# Nanobody edits against septation protein SpoVG

Target, bacterial septation protein SpoVG: MHITEVRITLRNDQKLRAFASITLDDCFVVRGLKVIEGSDRKMFVAMPSKKKTDGTYQDIAHPINNECRTILEDAVLTAYRKEKARQHSVVGSG

Starting nanobody (numbered sequentially along the chain, as is the target): QVQLVESGGGLVQPGRSLRLSCAASGYPLFKYGTAWYRQAPGKQRELVASIDPLDGIKYADSVKGRFTISRDNGKNTVYLQMNSLKPEDTAVYYCNVPSIDYWGQGTQVTVSS

In silico complex, binder last:
């Protein structure tokens, strides 16, 4: 299983920095991933989730081991940094 | 595999305090969020407190001002500080990762004269 595309939608928020989608093997898209800046300023990726009736959240898609989670996080965070750099370089027109 | 181990339960007198711990292995809790639930005999399990990956904290109305949820990311542990304990707080307390629906075995808290 290979991540073949990551799309980033940047956010103007202190903690929720972006939404992301990933494409697996050029044929399956998972949407609703979230790029989060933690209180220690470290970045991580939360999985798409649905709010339960008691107000907690349940993931609707998620890796089942840490190795897979690390692969997904690294791909999404790499894409996040690239998109952030691209947006920054478009500064000052107009 | 996620394993959640609760500790810190016991028998205490009303008005006293306990601190529950939930230690996790396999998963970093700050990326998933953690919740404390409790279940008294003959009652439905109820949410007591939760902390989500965005540091959003919720408490049940019955424990607000008395209980505090916190976490230590370095120890991969979530705590429930329970102050001013009442007999109605008597229950088995469970640690839960709501996002992936994993549960600990529970720890008994008994508040009695």
């Amino acid at each position: 299983m290979h991540i073949t595309e990551v799309r980033i939608t940047l956010r103007n928020d202190q903690k929720l920095r972006a939404f992301a989608s990933i494409t697996l093997d050029d044929c399956f898209v998972v949407r609703g991933l979230k790029v989060i800046e933690g209180s220690d300023r470290k970045m991580f990726v939360a999985m798409p989730s649905k709010k339960k009736t008691d107000g907690t959240y349940q993931d609707i898609a998620h890796p089942i081991n840490n190795e897979c989670r690390t692969i997904l996080e690294d791909a999404v965070l790499t894409a996040y940094r690239k998109e952030k750099a691209r947006q920054h370089s478009v500064v000052g027109s107009g | 595999q996620v394993q959640l181990v609760e500790s810190g339960g016991g028998l205490v007198q009303p008005g006293r305090s306990l601190r529950l711990s939930c230690a996790a292995s396999g998963y970093p809790l700050f990326k998933y969020g953690t919740a404390w639930y409790r279940q008294a005999p003959g009652k439905q399990r109820e949410l007591v407190a939760s902390i989500d990956p965005l540091d959003g904290i919720k408490y049940a109305d019955s424990v607000k001002g008395r209980f505090t949820i916190s976490r230590d990311n370095g120890k991969n542990t979530v705590y429930l500080q329970m102050n001013s304990l009442k007999p109605e707080d008597t229950a088995v307390y469970y640690c839960n990762v709501p996002s992936i629906d994993y549960w600990g075995q529970g720890t008994q808290v008994t508040v009695s004269s």

All structures and changes in binding described here were computed, not measured.

## Lys31Gln and Ser99Lys

With Lys31Gln in CDR1 and Ser99Lys in CDR3, predicted binding was much weaker than for the parent, the starting nanobody. Lys31 had lain against target Phe44 and Arg69 and formed a salt bridge with Glu73, while Ser99 made backbone hydrogen bonds to target Tyr57 and Asp59. The mutant could not be placed reliably on the target, so the loss could not be traced to either edit. Both were dropped.

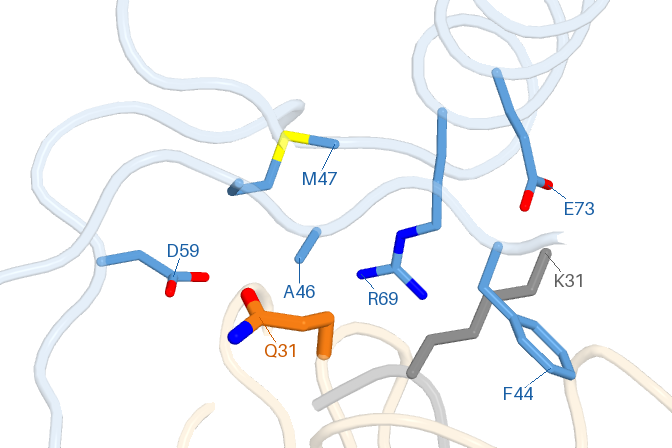
Lys31Gln near target Phe44, Arg69 and Glu73, with the old side chain gray, the new one orange and target residues blue. Dashes in these pictures mark polar contacts in a single prediction; the discussion ignores those that don't recur across predictions.

## Pro98Val

Pro98Val in CDR3 strengthened predicted binding. Both side chains rested on target Thr56, and binder Ser99 actually lost its backbone hydrogen bond to target Tyr57, so the contacts did not explain the gain. Releasing proline's constraint on the loop may have helped. This mutant became the parent.

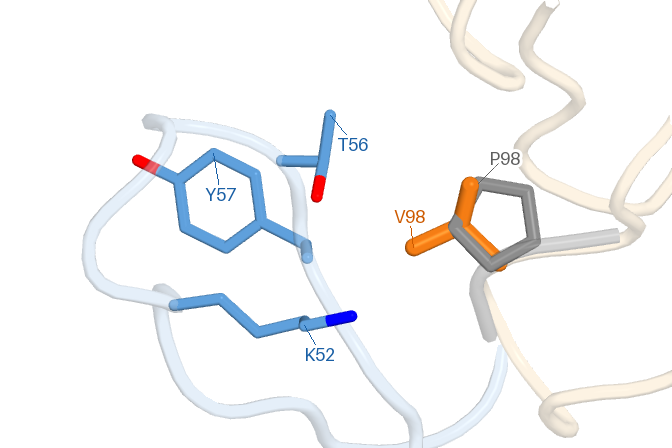
Pro98Val beside target Lys52, Thr56 and Tyr57.

## Gly26Asn

Predicted binding was essentially unchanged by Gly26Asn in CDR1. The hydrogen bond to target Asn66 came from the binder's backbone and survived, while the added side chain found no partner. The parent kept Gly26.

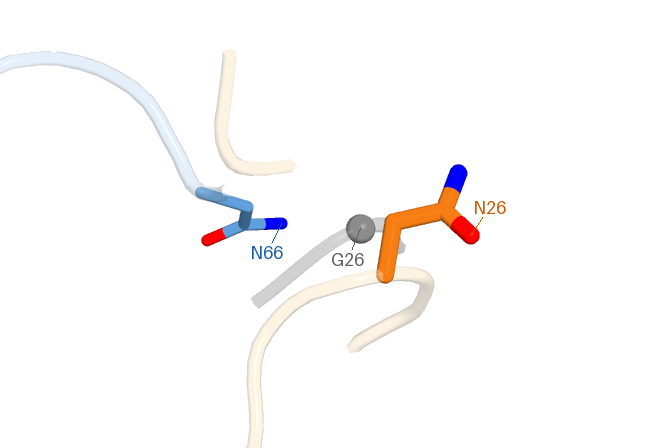
Gly26Asn beside target Asn66.

## Phe30His and Ile100Asp

Pairing Phe30His in CDR1 with Ile100Asp in CDR3 made predicted binding far weaker. Phe30 had packed against target Phe44, and Ile100 against target His62. Both edits put polar groups in place of hydrophobic ones, a plausible cost, but the mutant had no dependable pose and their effects could not be separated. Neither was kept.

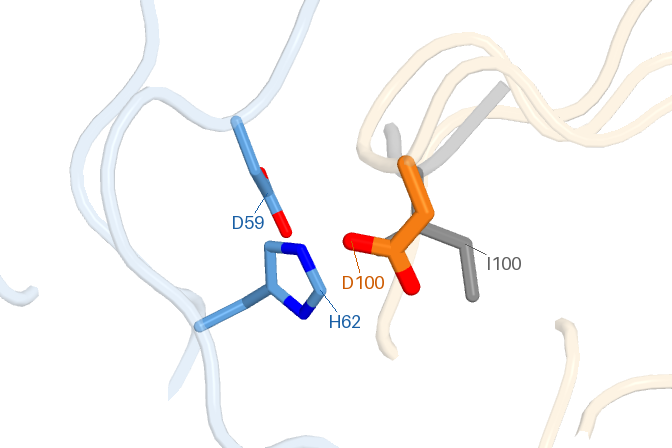
Ile100Asp near target Asp59 and His62.

## Leu54Tyr

The CDR2 mutant Leu54Tyr was predicted to bind more weakly. Leucine had nestled against target Lys15, Leu16 and Ile36, with a backbone hydrogen bond to Lys15. The larger tyrosine lay against Lys34, Ile36 and Ala46 instead, and neighboring binder Asp55 lost its salt bridge to target Lys15. New hydrogen bonds from binder Tyr27 to the backbone of target Ile64 and Asn65 apparently did not compensate. Leu54 stayed.

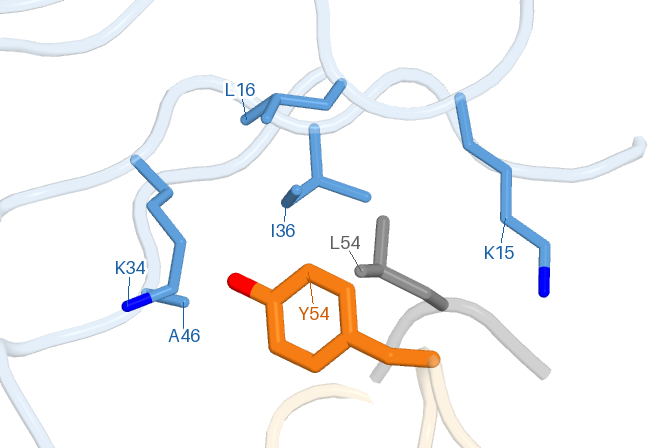
Leu54Tyr among target Lys15, Leu16, Lys34, Ile36 and Ala46.

## Lys58Arg

Lys58Arg in CDR2 made no appreciable difference to predicted binding. Arginine touched target Gly55 just as lysine had, and it left a positive charge close to target Lys51. The edit was not carried forward.

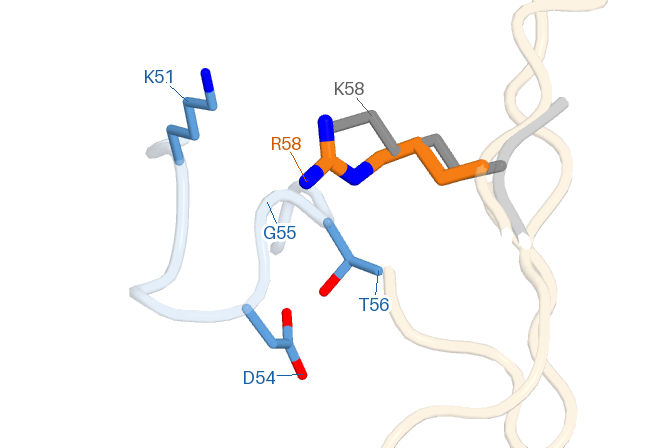
Lys58Arg near target Lys51, Asp54, Gly55 and Thr56.

## Leu54Thr

Predicted binding weakened with Leu54Thr. Threonine preserved the backbone hydrogen bond to target Lys15 and the contact with Ile36, but no longer packed against Lys15 or Leu16. Tyrosine had given up the same two packing contacts, which suggested that leucine's size and shape suited this target loop. The parent was retained.

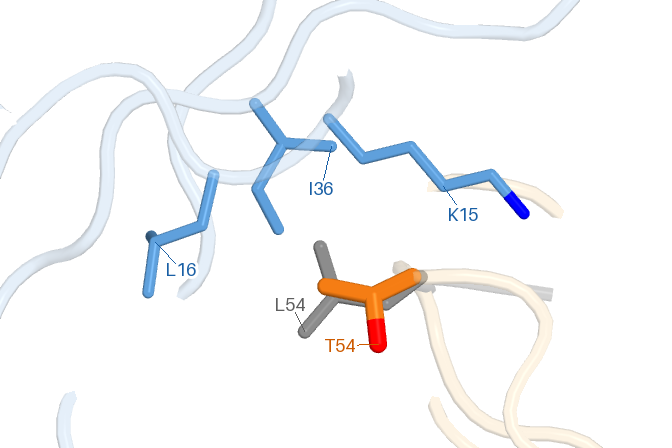
Leu54Thr beside target Lys15, Leu16 and Ile36.

## Tyr32Leu and Ile100Lys

Together, Tyr32Leu in CDR1 and Ile100Lys in CDR3 gave much weaker predicted binding. Tyr32 had both packed against and hydrogen-bonded to target Arg69, and Ile100 had offered target His62 a nonpolar surface. Removing the ring or introducing the charge could have been responsible, but no trustworthy pose emerged to tell which. Both edits were discarded.

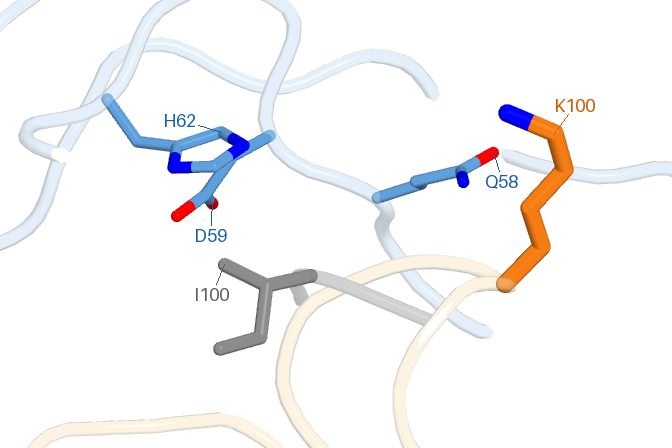
Ile100Lys, overlaid on the parent's pose, near target Gln58, Asp59 and His62.

## Pro53Val

Pro53Val in CDR2 led to stronger predicted binding. Proline had touched only target Phe44, whereas valine also reached Ile36 and Ala46. Its branched side chain probably covered this hydrophobic patch on the target's strands more fully. Binder Lys31 and Tyr37 also gained packing against target Glu73 and Asp54, respectively. The mutant, carrying Val53 and Val98, became the parent.

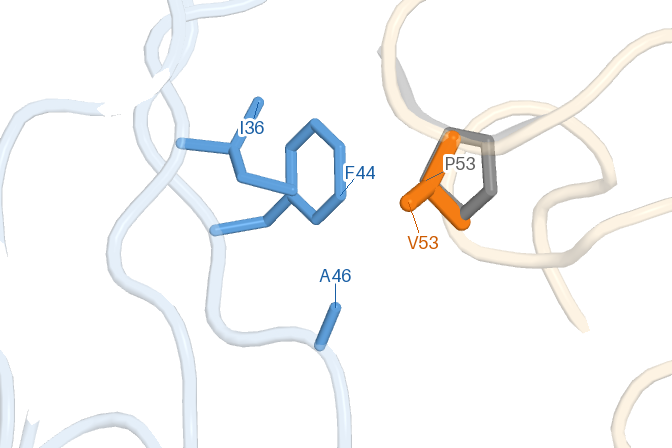
Pro53Val against target Ile36, Phe44 and Ala46.

## Tyr32Phe

After Tyr32Phe, predicted binding stayed about level. Losing the hydroxyl removed the hydrogen bond to target Arg69, but the ring still lay against that residue. Binder Tyr27 came into contact with Arg69 as binder Lys31 moved away from it. The hydrogen bond therefore seemed dispensable, though the parent kept Tyr32.

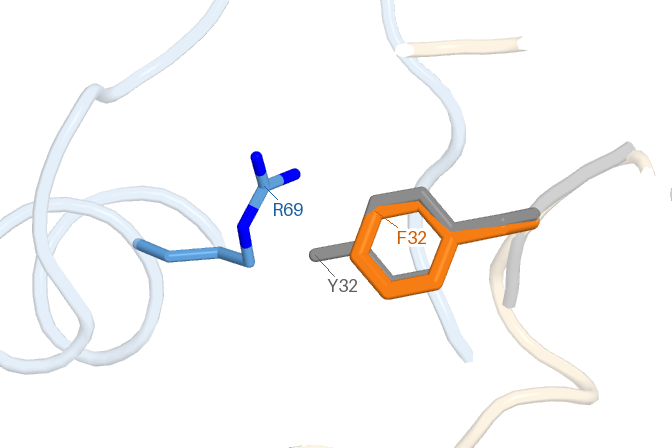
Tyr32Phe beside target Arg69.

## Gly33Asn and Ser50Tyr

Predicted binding grew stronger when Gly33Asn in CDR1 was combined with Ser50Tyr in CDR2. Glycine had made no consistent contact, and serine had only grazed target Thr56. Both new residues hydrogen-bonded to the backbone of target Tyr57, and Tyr50 also packed against Thr56. Binder Val98 gained contact with target Gln58, although binder Val53 lost its contact with target Ala46. Longer side chains that could reach the strand's backbone probably helped, but neither edit could be credited alone. Both passed into the new parent.

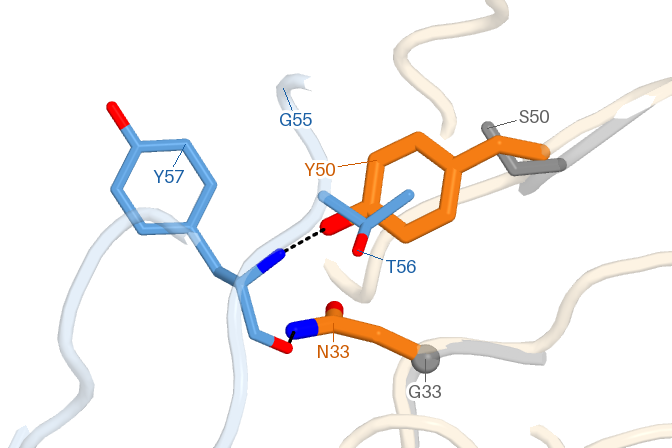
Ser50Tyr and Gly33Asn beside target Gly55, Thr56 and Tyr57.

## Tyr50Asp

Tyr50Asp weakened predicted binding. Aspartate still touched target Thr56 but lost the hydrogen bond to the Tyr57 backbone, presumably because it was too short and, when charged, had no side-chain donor. Tyr50 remained in the parent.

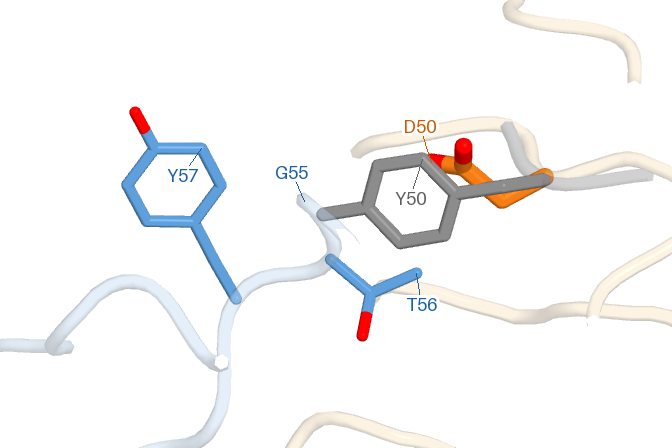
Tyr50Asp beside target Gly55, Thr56 and Tyr57.

## Phe30Tyr and Val53Pro

The mutant with Phe30Tyr and Val53Pro had far weaker predicted binding. Both positions still touched target Phe44, but the restored proline lost valine's contact with Ile36. Undoing an earlier gain likely explained part of the drop. The hydroxyl of Tyr30 may also have been unwelcome beside a hydrophobic surface, but that edit was not tested alone. Neither was kept.

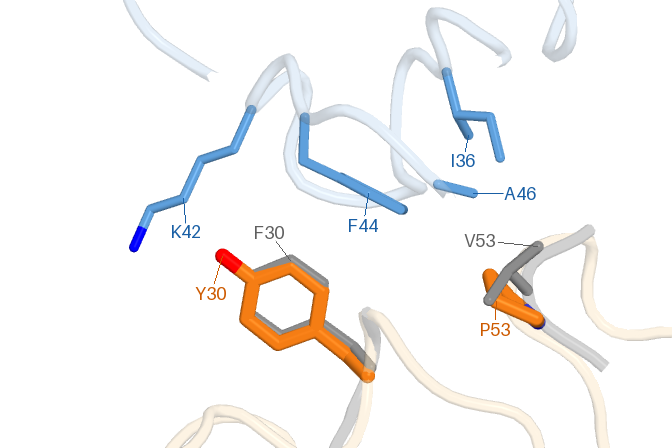
Val53Pro and Phe30Tyr near target Ile36, Lys42, Phe44 and Ala46.

## Lys31Leu

With Lys31Leu, predicted binding was weaker. Leucine kept the packing against target Phe44 and Arg69 and removed the like charge near Arg69, but gave up the salt bridge and packing with Glu73. Next door, binder Tyr32 lost both its hydrogen bond and its packing with target Arg69. The parent was left as it was.

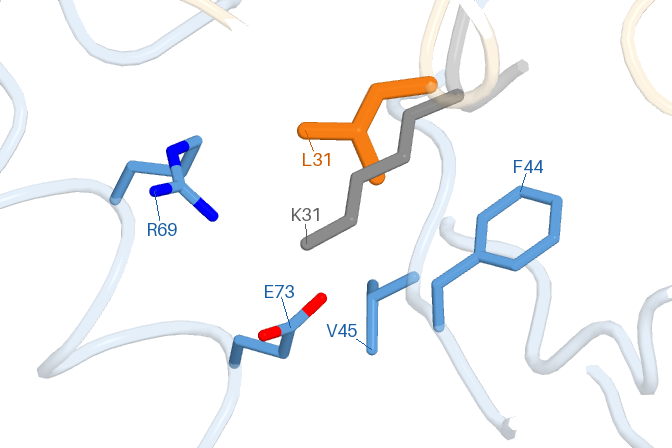
Lys31Leu near target Phe44, Val45, Arg69 and Glu73.

## Lys31Ile

Lys31Ile left predicted binding about the same. Like leucine, isoleucine lay against target Phe44 and Arg69 without the Glu73 salt bridge, but binder Tyr32 kept its contacts. The salt bridge thus appeared replaceable, perhaps because lysine also paid for sitting near Arg69. Leucine's cost more likely came from disturbing Tyr32. Lys31 was retained.

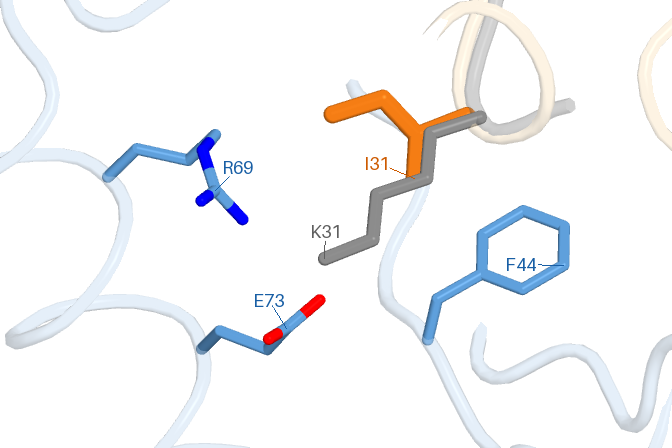
Lys31Ile near target Phe44, Arg69 and Glu73.

## Ile100His

Ile100His was predicted to weaken binding. Histidine kept the contact with target His62 and added packing and a hydrogen bond with Asp59, so lost contacts could not explain the result. The cost of partly burying a polar ring may have outweighed the new bond. The edit was dropped.

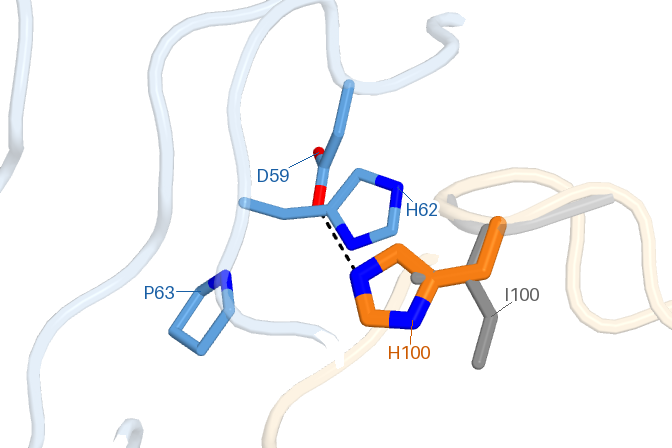
Ile100His near target Asp59, His62 and Pro63.

## The final design

The best design carried Gly33Asn, Ser50Tyr, Pro53Val and Pro98Val. Its predicted binding was much stronger than that of the starting nanobody, and its interface was modelled with confidence.

Final sequence: QVQLVESGGGLVQPGRSLRLSCAASGYPLFKYNTAWYRQAPGKQRELVAYIDVLDGIKYADSVKGRFTISRDNGKNTVYLQMNSLKPEDTAVYYCNVVSIDYWGQGTQVTVSS

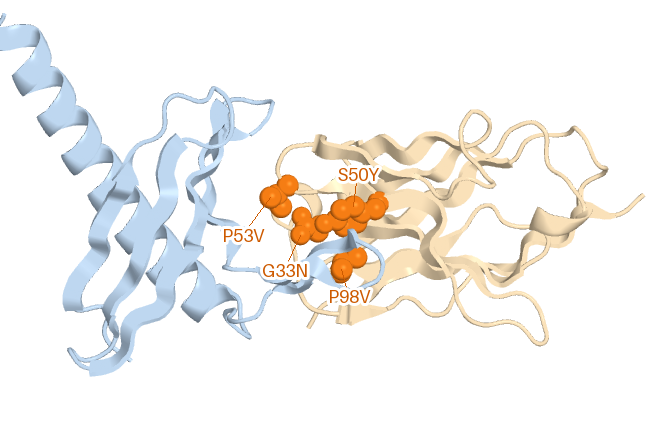
The final complex, with the target pale blue, the binder pale orange and the side chains that differ from the start as orange spheres.

## What the predictions favored against SpoVG

The predictions favored nonpolar side chains over target Ile36 and Phe44, supplied by binder Phe30, Val53 and Leu54. Leucine also reached target Lys15 and Leu16, next to the salt bridge from binder Asp55, and both tyrosine and threonine fared worse in its place.

Along the target strand from Thr56 to Asp59, they favored packing combined with hydrogen bonds to the backbone. Binder Asn33 and Tyr50 bonded to Tyr57, Ser99 bonded to Asp59, and Val98 packed against Thr56 and Gln58. Nearby, target His62 was best matched by binder Ile100.

At the target helix, an aromatic ring at binder position 32 resting on Arg69 appeared useful, with or without a hydroxyl. Position 31 accepted lysine or isoleucine, both of which left that ring in contact.

The predictions argued against proline at binder positions 53 and 98, aspartate at 50, leucine at 31 and histidine at 100. Charged residues at 100 and more polar rings at 30 also warranted caution, although they were tried only alongside other edits.